# Side-chain substitutions in a minibinder against a Fusobacterium cell surface protein

Target, a cell surface protein from Fusobacterium (possibly a single domain of it): MMLVFWKVLGAISLFNLLKPNQNDSNLNYEIEELKEKVNYLERDKKRSELKKEIKNLKYNISKIDREIDNWDCGVEAPYFQNLCEEVAQLELKLFKLEHKLEHLDSYY

Starting minibinder: QSEYLAEALPYIIIFNARLFPKLMKIIQRRNGGNGEAMRKEIREVTPLLFRIFMKRIEEIIEEEEEEEEEQ

Here is the predicted structure of the unmutated complex.
Amino acid sequence: MMLVFWKVLGAISLFNLLKPNQNDSNLNYEIEELKEKVNYLERDKKRSELKKEIKNLKYNISKIDREIDNWDCGVEAPYFQNLCEEVAQLELKLFKLEHKLEHLDSYY
Amino acid sequence: QSEYLAEALPYIIIFNARLFPKLMKIIQRRNGGNGEAMRKEIREVTPLLFRIFMKRIEEIIEEEEEEEEEQ
């Protein structure tokens, strides 16, 4: 991950050195524009990964919810109590992920 | 920090409040209106819900303490 980031920065720097000689304000503008694009892409990747993780988590929660709703034995059974604890744990994880995503989305 | 706990606490409470009707539905379905059998099984619900609630609260508190130590 960090090695890939350094390689990308190195490539950007090398391309800027190879460009025709122009005034320093043009080069600085292009560097800042590329930095902004990199930041946007990294944020977009994080958002996409969060959305995928949230979708998968919702699917897993719904599976356990169905098993709980259809439970046909005593509520004291250890397996059933573990299902309830597991879904509670996943629901809190879902809150945490949705909270993270909300903070990413609140910045236009 | 305090805003995160303030948002998580109601969520944990609401989840437990949603779980309770599910448990009552299961108990009523199994016991067929046998009041004593229902009351006996309902008593087992309270320790389960309390344990689930406390574990989620402890999880949030531990995570906030870990985040403060990291920066």
């Amino acid at each position: 991950m960090m090695l890939v980031f350094w390689k990308v920065l190195g490539a950007i720097s090398l391309f800027n050195l190879l460009k025709p000689n122009q005034n320093d304000s043009n080069l600085n503008y292009e560097i800042e524009e590329l930095k902004e694009k990199v930041n946007y892409l990294e944020r977009d990747k994080k958002r996409s990964e969060l959305k995928k993780e949230i979708k998968n988590l919702k699917y897993n929660i719904s599976k356990i919810d169905r098993e709980i709703d259809n439970w046909d034995c005593g509520v004291e059974a250890p397996y059933f109590q573990n299902l309830c604890e597991e879904v509670a744990q996943l629901e809190l994880k879902l809150f945490k992920l949705e909270h993270k995503l909300e903070h990413l989305d609140s910045y236009y | 920090q305090s805003e995160y706990l303030a948002e998580a606490l109601p969520y944990i409470i609401i989840f437990n409040a949603r779980l309770f009707p599910k448990l009552m539905k299961i108990i009523q379905r199994r016991n067929g209106g046998n009041g004593e059998a229902m009351r006996k099984e309902i008593r087992e619900v309270t320790p389960l819900l309390f344990r689930i609630f406390m574990k989620r609260i402890e999880e949030i508190i531990e995570e906030e303490e870990e985040e403060e130590e990291e920066q």

All structures and binding effects described here come from prediction, and none has been measured.

## From Leu92 to the target's loop

For threonine in place of Arg56, on the binder's second helix, the model expects binding to fall. Arginine lies against the target's Ala88, Gln89 and Leu92, whereas threonine reaches only Leu92, and the binder's Ile12 loses its own contact with that leucine. A short, branched side chain probably gives up too much reach here. The starting sequence remains the working design.

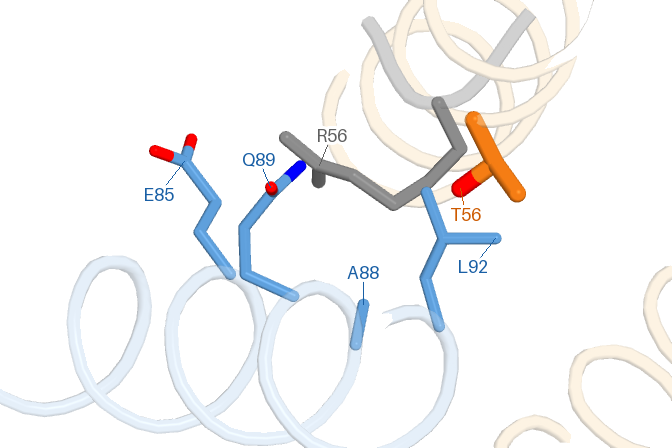
Threonine (orange) in place of the binder's Arg56 (gray), with the target's Glu85, Ala88, Gln89 and Leu92 in blue. The close-ups each come from a single predicted structure, whose polar contacts are dashed; the text goes by what most predictions agree on, which may be fewer bonds.

When introduced into the first helix, valine in place of Ile26 severely impairs predicted binding. Isoleucine rests on the target's Ile68, Trp71 and Phe80; valine, one carbon smaller, keeps only Trp71. Thinner coverage of this nonpolar patch may contribute, at least in the present design, and the substitution is dropped.

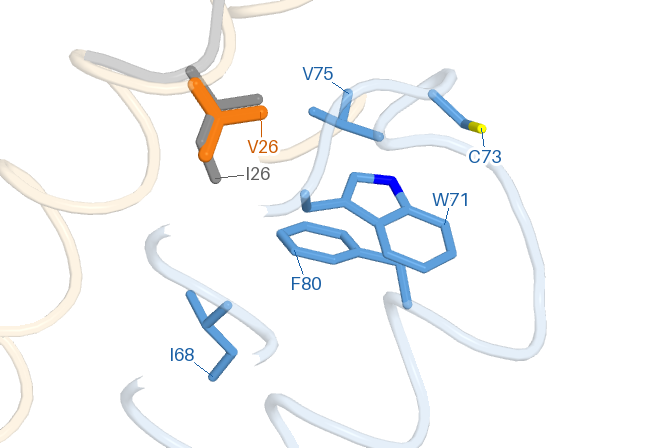
Valine in place of Ile26, with the target's Ile68, Trp71 and Phe80.

Taken alone, the mutant with phenylalanine in place of Leu19 is predicted to bind far less tightly than the working design. Leucine, on the first helix, touches the target's Cys84. The mutant cannot be placed on the target with confidence, so crowding by the larger, rigid ring is only a guess. Leu19 stays.

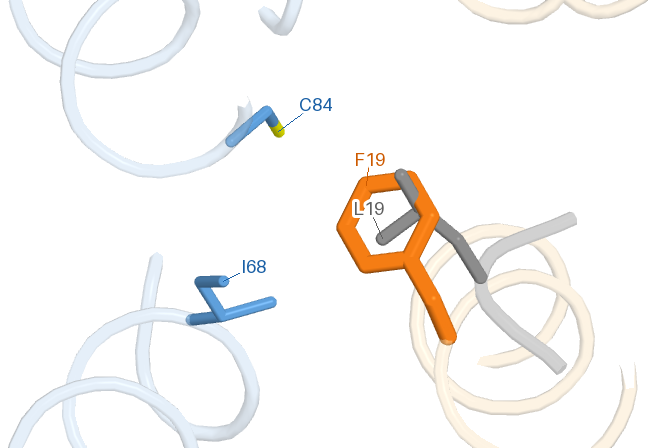
Phenylalanine in place of Leu19, with the target's Ile68 and Cys84.

Introduced into the second helix, valine in place of Glu44 gives an improved predicted affinity. The glutamate sits against Glu76 in the target's loop, acid beside acid. Valine keeps that contact and adds Val75, which the binder's Val45 now touches too, although Ile27 slips off it and Glu41 loses a hydrogen bond to its backbone. The likely benefit is less charge repulsion together with new nonpolar contact. This mutant becomes the working design.

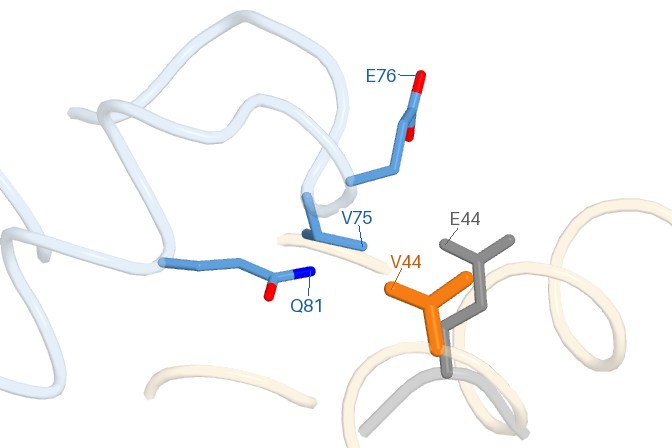
Valine in place of Glu44, with the target's Val75, Glu76 and Gln81.

## The target helix from Phe80 to His99

With lysine in place of Ala8, on its first helix, the binder is expected to bind less strongly. Either residue touches the target's Phe95, but in the mutant the binder's Tyr4 leaves Phe95 and His99, and Tyr11 loses its hydrogen bond to the backbone of the target's Glu91. A long, charged side chain seems to disturb neighbours that alanine leaves room for. Ala8 is kept.

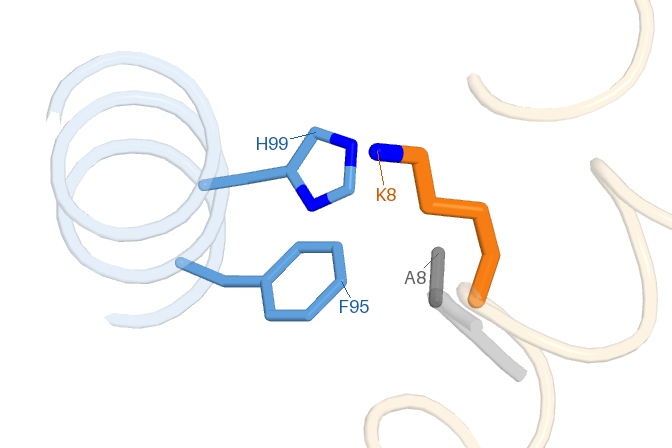
Lysine in place of Ala8, with the target's Phe95 and His99.

My read on histidine in place of Leu48: a large loss in predicted affinity. From the second helix, leucine covers the target's Gln81 and Cys84. A polar ring may be a poor replacement for that nonpolar cover, but the mutant has no reliable bound arrangement in which to check the idea. It is set aside.

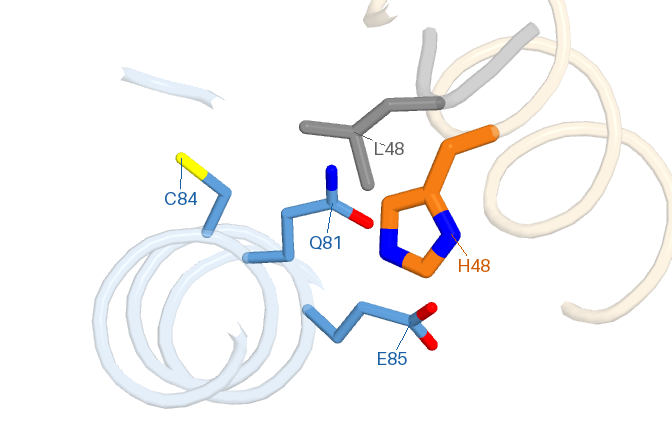
Histidine in place of Leu48, overlaid on the working design's pose, with the target's Gln81, Cys84 and Glu85.

For glutamine in place of Arg56, the model expects binding to rise. Glutamine gives up arginine's contact with the target's Gln89, stays on Leu92 and forms a hydrogen bond to the backbone of Ala88. Around it, the binder's Ile52, Glu59 and Ile60 gain packing on the target's Ala88, Lys96 and Phe95, respectively, while the distant Ile26 leaves Trp71. Unlike threonine, the amide apparently reaches the backbone and lets the second helix settle closer. The working design now carries Val44 and Gln56.

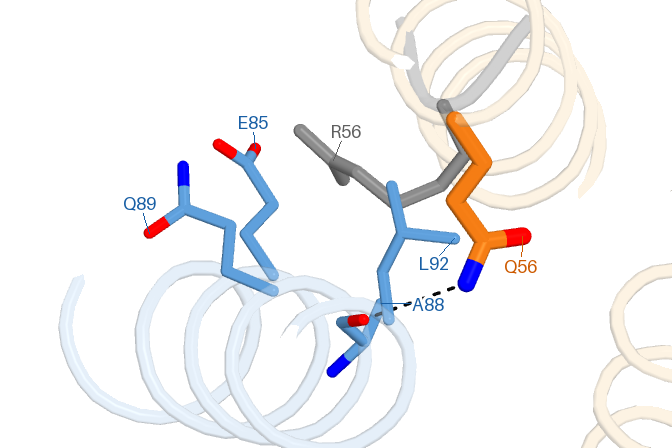
Glutamine in place of Arg56, with the target's Glu85, Ala88, Gln89 and Leu92.

When introduced into the first helix, asparagine in place of Leu23 sharply impairs predicted binding. Leucine lies against the aromatic ring of the target's Phe80, a surface with little to offer a small polar amide. That mismatch is plausible but unconfirmed, since the model finds no dependable placement for the mutant. Leu23 stays.

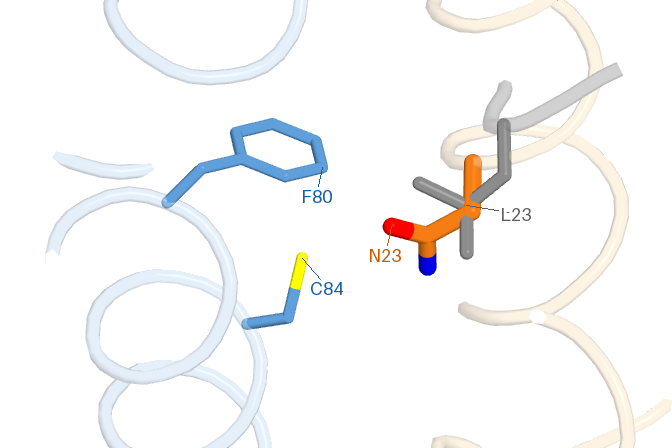
Asparagine in place of Leu23, overlaid on the working design's pose, with the target's Phe80 and Cys84.

The mutant with phenylalanine in place of Tyr11, also on the first helix, may well bind as tightly as the working design, by the model's estimate. Removing the hydroxyl ends the hydrogen bonds to the side chain and backbone of the target's Glu91. The ring still rests on Glu91 and Phe95 and now also meets Leu92, which suggests that packing matters more here than the hydroxyl. With nothing gained, Tyr11 is retained.

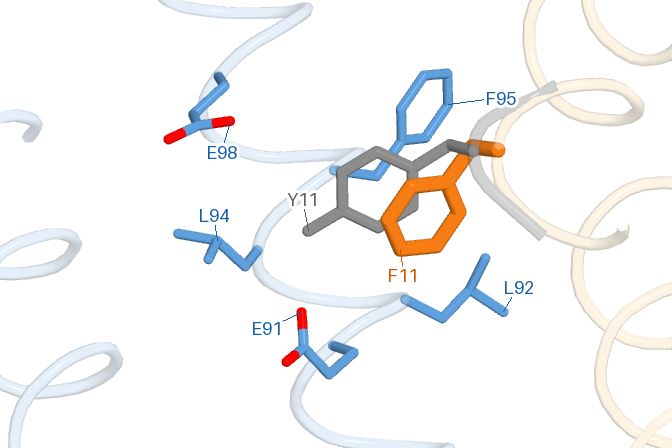
Phenylalanine in place of Tyr11, with the target's Glu91, Leu92, Leu94 and Phe95.

## The far end of the binder's first helix

Introduced into the binder, glutamine in place of Lys22 leaves predicted affinity essentially conserved. Lysine forms salt bridges with the target's Asp65 and Asp69; glutamine instead hydrogen-bonds to Asp65 and leans on Ile68. These contacts, perhaps helped by a new salt bridge between the binder's Arg18 and the target's Glu91, seem to offset the lost charge. The working design is unchanged.

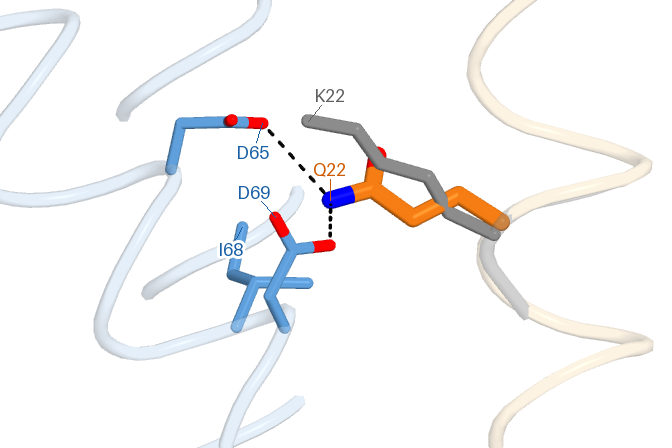
Glutamine in place of Lys22, with the target's Asp65, Ile68 and Asp69.

If the binder takes asparagine in place of Arg30, it is expected to bind about as strongly. Arginine lies along Asp72 and Cys73 in the target's loop and hydrogen-bonds to the Cys73 backbone. Asparagine keeps that bond and the Asp72 contact, and adds a bond to the Trp71 backbone. Backbone groups need no charged partner, which may be why either residue serves. Arg30 remains.

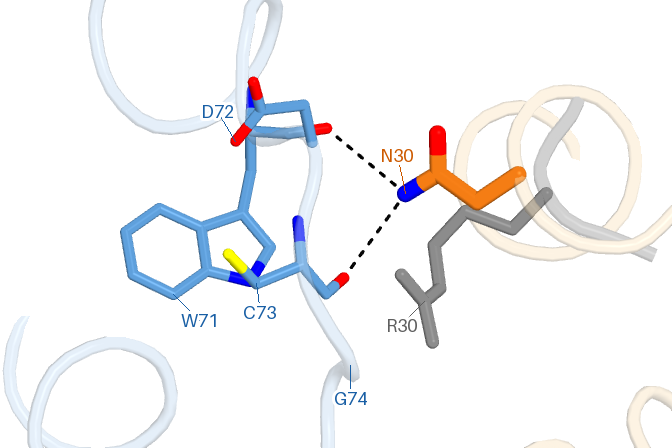
Asparagine in place of Arg30, with the target's Trp71, Asp72, Cys73 and Gly74.

My read on methionine in place of Ile27: probably no real difference in predicted affinity. Isoleucine only grazes the target's Val75, while the longer methionine settles against it, and the binder's Glu41 regains its hydrogen bond to the Val75 backbone. The contacts do not explain why this brings no benefit. The substitution is not kept.

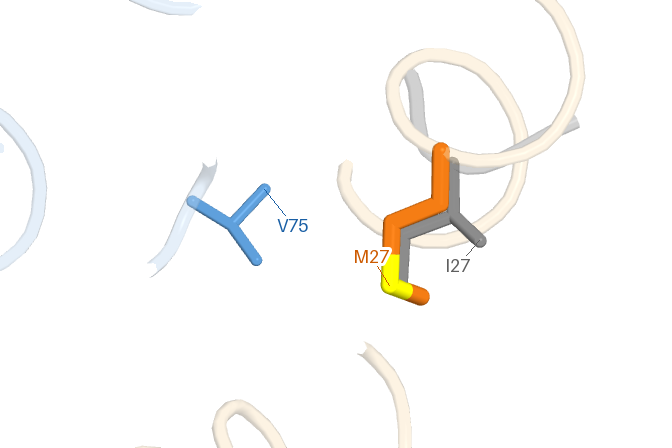
Methionine in place of Ile27, with the target's Val75.

## The binder's second helix

For aspartate in place of Glu63, the model expects binding to hold. The shorter acid no longer lies against the target's Lys96 but preserves the salt bridge to it, so the extra length appears dispensable. The working design keeps Glu63.

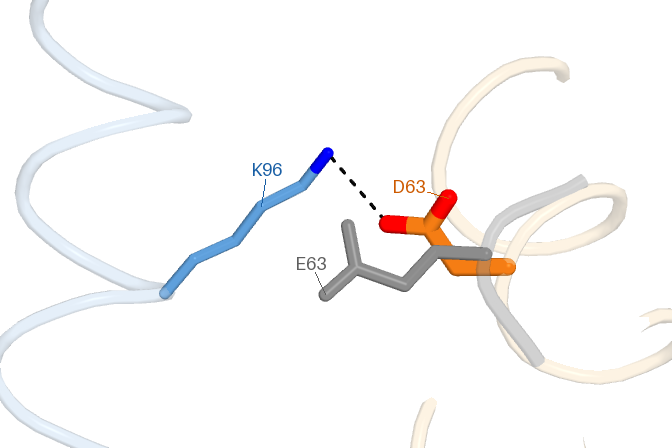
Aspartate in place of Glu63, with the target's Lys96.

When introduced into this binder, lysine in place of Glu58 has no appreciable effect on predicted binding. Neither side chain makes lasting contact with the target, which is presumably why even a charge reversal is tolerated. It is not carried forward.

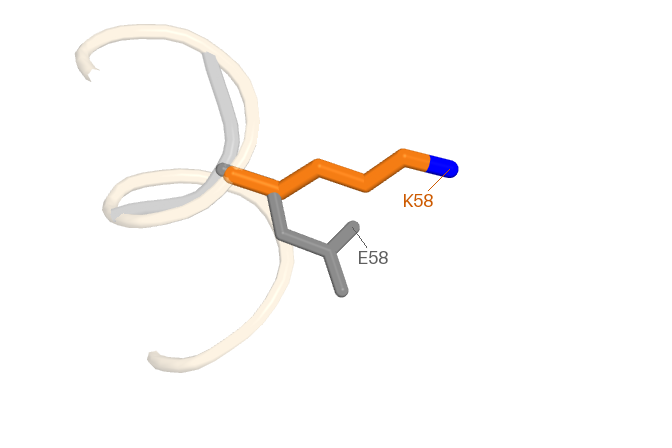
Lysine in place of Glu58, with no target residue near enough to be drawn.

Histidine in place of Leu48, now alongside Val44 and Gln56, gives a mutant predicted to bind less tightly than the working design. This time a bound arrangement emerges. Histidine retains leucine's packing on the target's Gln81 and Glu85 and hydrogen-bonds to the Gln81 backbone and to Glu85, but it leaves Cys84. The binder's Val44 also comes off the target's Val75, Ile52 comes off Ala88, and Lys55 loses its salt bridge to Glu85. The new hydrogen bonds apparently do not repay these losses, and Leu48 stays.

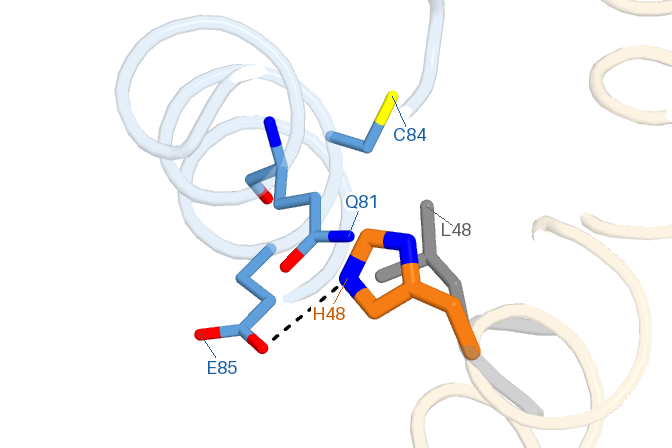
Histidine in place of Leu48, with the target's Gln81, Cys84 and Glu85.

## Nonpolar patches on the target

Introduced into the current working design, valine in place of Ile26 gives a predicted affinity that is roughly conserved. Valine again touches only the target's Trp71, giving up isoleucine's contacts with Ile68 and Phe80. Elsewhere, the binder's Leu23 gains the target's Cys84, and Arg18 pairs with Glu91. The same substitution was very costly in the starting design, so its effect depends on context; Val44 and Gln56 may together provide enough support to absorb it. Ile26 is retained.

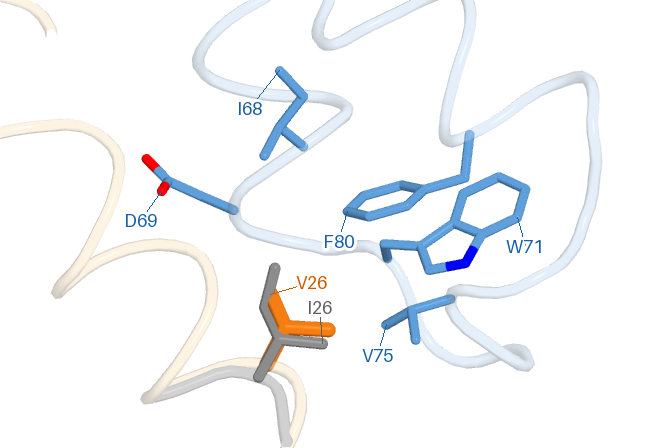
Valine in place of Ile26, with the target's Ile68, Trp71 and Phe80.

If the first helix carries leucine in place of Phe15, the binder is expected to bind less strongly. The phenyl ring spans the target's Val87, Ala88 and Glu91, whereas leucine reaches only Glu91, and the binder's Ile60 also loses the target's Phe95. Being nonpolar seems insufficient here without the breadth to cover Val87 and Ala88. Phe15 stays.

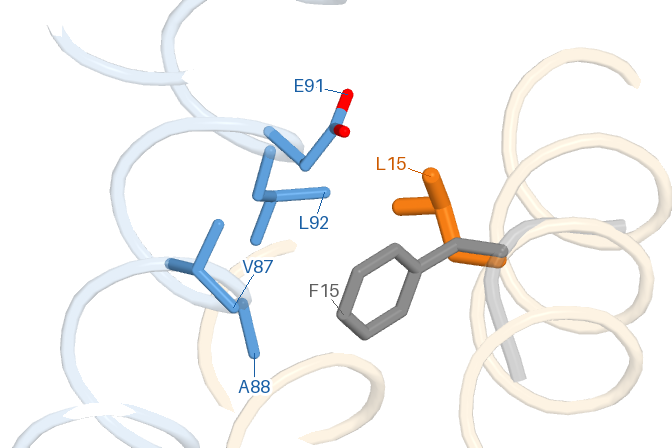
Leucine in place of Phe15, with the target's Val87, Ala88, Glu91 and Leu92.

My read on leucine in place of Gln56: a loss in predicted affinity. Leucine touches the target's Ala88, Gln89 and Leu92, much as arginine did, but cannot hydrogen-bond to the Ala88 backbone. The packing that the binder's Ile52, Glu59 and Ile60 gained with glutamine disappears too. Across the residues tried here, the backbone bond and the accompanying fit seem to matter more than the side chain's own nonpolar contact. Gln56 is kept.

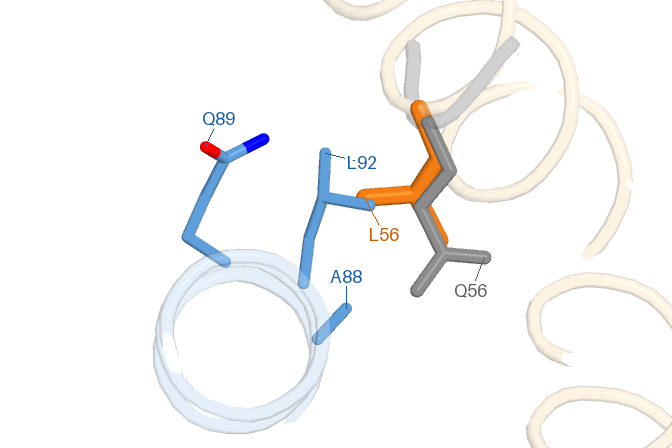
Leucine in place of Gln56, with the target's Ala88, Gln89 and Leu92.

For tyrosine in place of Ile12, on the first helix, the model expects binding to fall steeply. Tyrosine still touches the target's Leu92, as isoleucine does, but the binder's Gln56 loses both its contact with Leu92 and its bond to the Ala88 backbone. The bulky ring probably crowds a spot that the two binder helices share. The substitution is dropped.

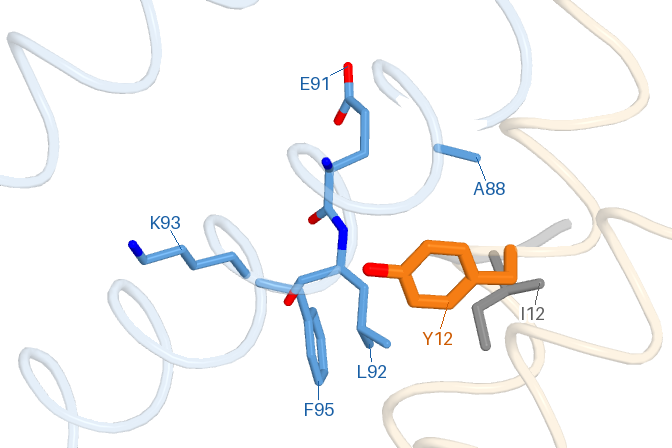
Tyrosine in place of Ile12, with the target's Ala88, Glu91, Leu92 and Phe95.

## The whole interface

The best design overall has valine in place of Glu44 and glutamine in place of Arg56. It is predicted to bind far better than the starting design, and its interface is modelled with confidence.

Final minibinder: QSEYLAEALPYIIIFNARLFPKLMKIIQRRNGGNGEAMRKEIRVVTPLLFRIFMKQIEEIIEEEEEEEEEQ

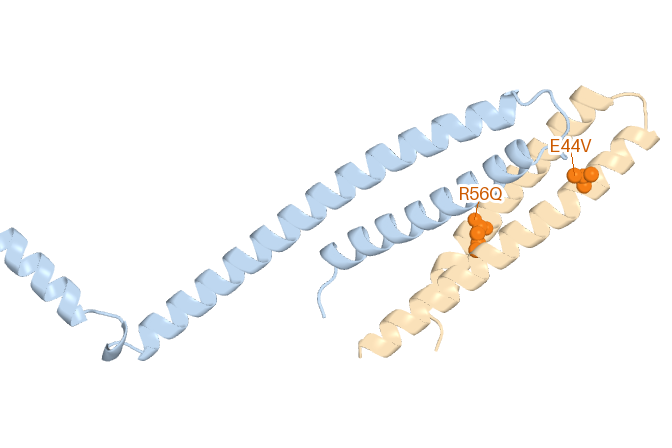
The final complex, with the target in pale blue, the binder in pale orange and the substituted Val44 and Gln56 side chains as orange spheres.

## What this target wants from a binder

The predictions favor closely fitted nonpolar side chains along the target helix from Phe80 to Phe95. On the binder, that means small Ala8 against Phe95, aliphatic Ile12 on Leu92, a broad ring at position 15 over Val87 and Ala88, Leu23 on Phe80 and Leu48 over Cys84. Leucine is also preferred to phenylalanine at position 19, although it shows no steady target contact in the final model. Either tyrosine or phenylalanine serves at 11, and isoleucine is the safer choice at 26.

They also favor an uncharged valine at binder position 44, facing the target's Val75 and Glu76, and a glutamine at 56 that can reach the target's Ala88 backbone. Binder positions 22, 27, 30, 58 and 63 tolerate the alternatives tried, without predicted gain.

The changes to avoid, on these predictions, are extra bulk at binder positions 8, 12 and 19, a smaller side chain at 15, polar replacements for the leucines at 23 and 48, an acid facing the target's Glu76, and residues at 56 that give up the backbone hydrogen bond.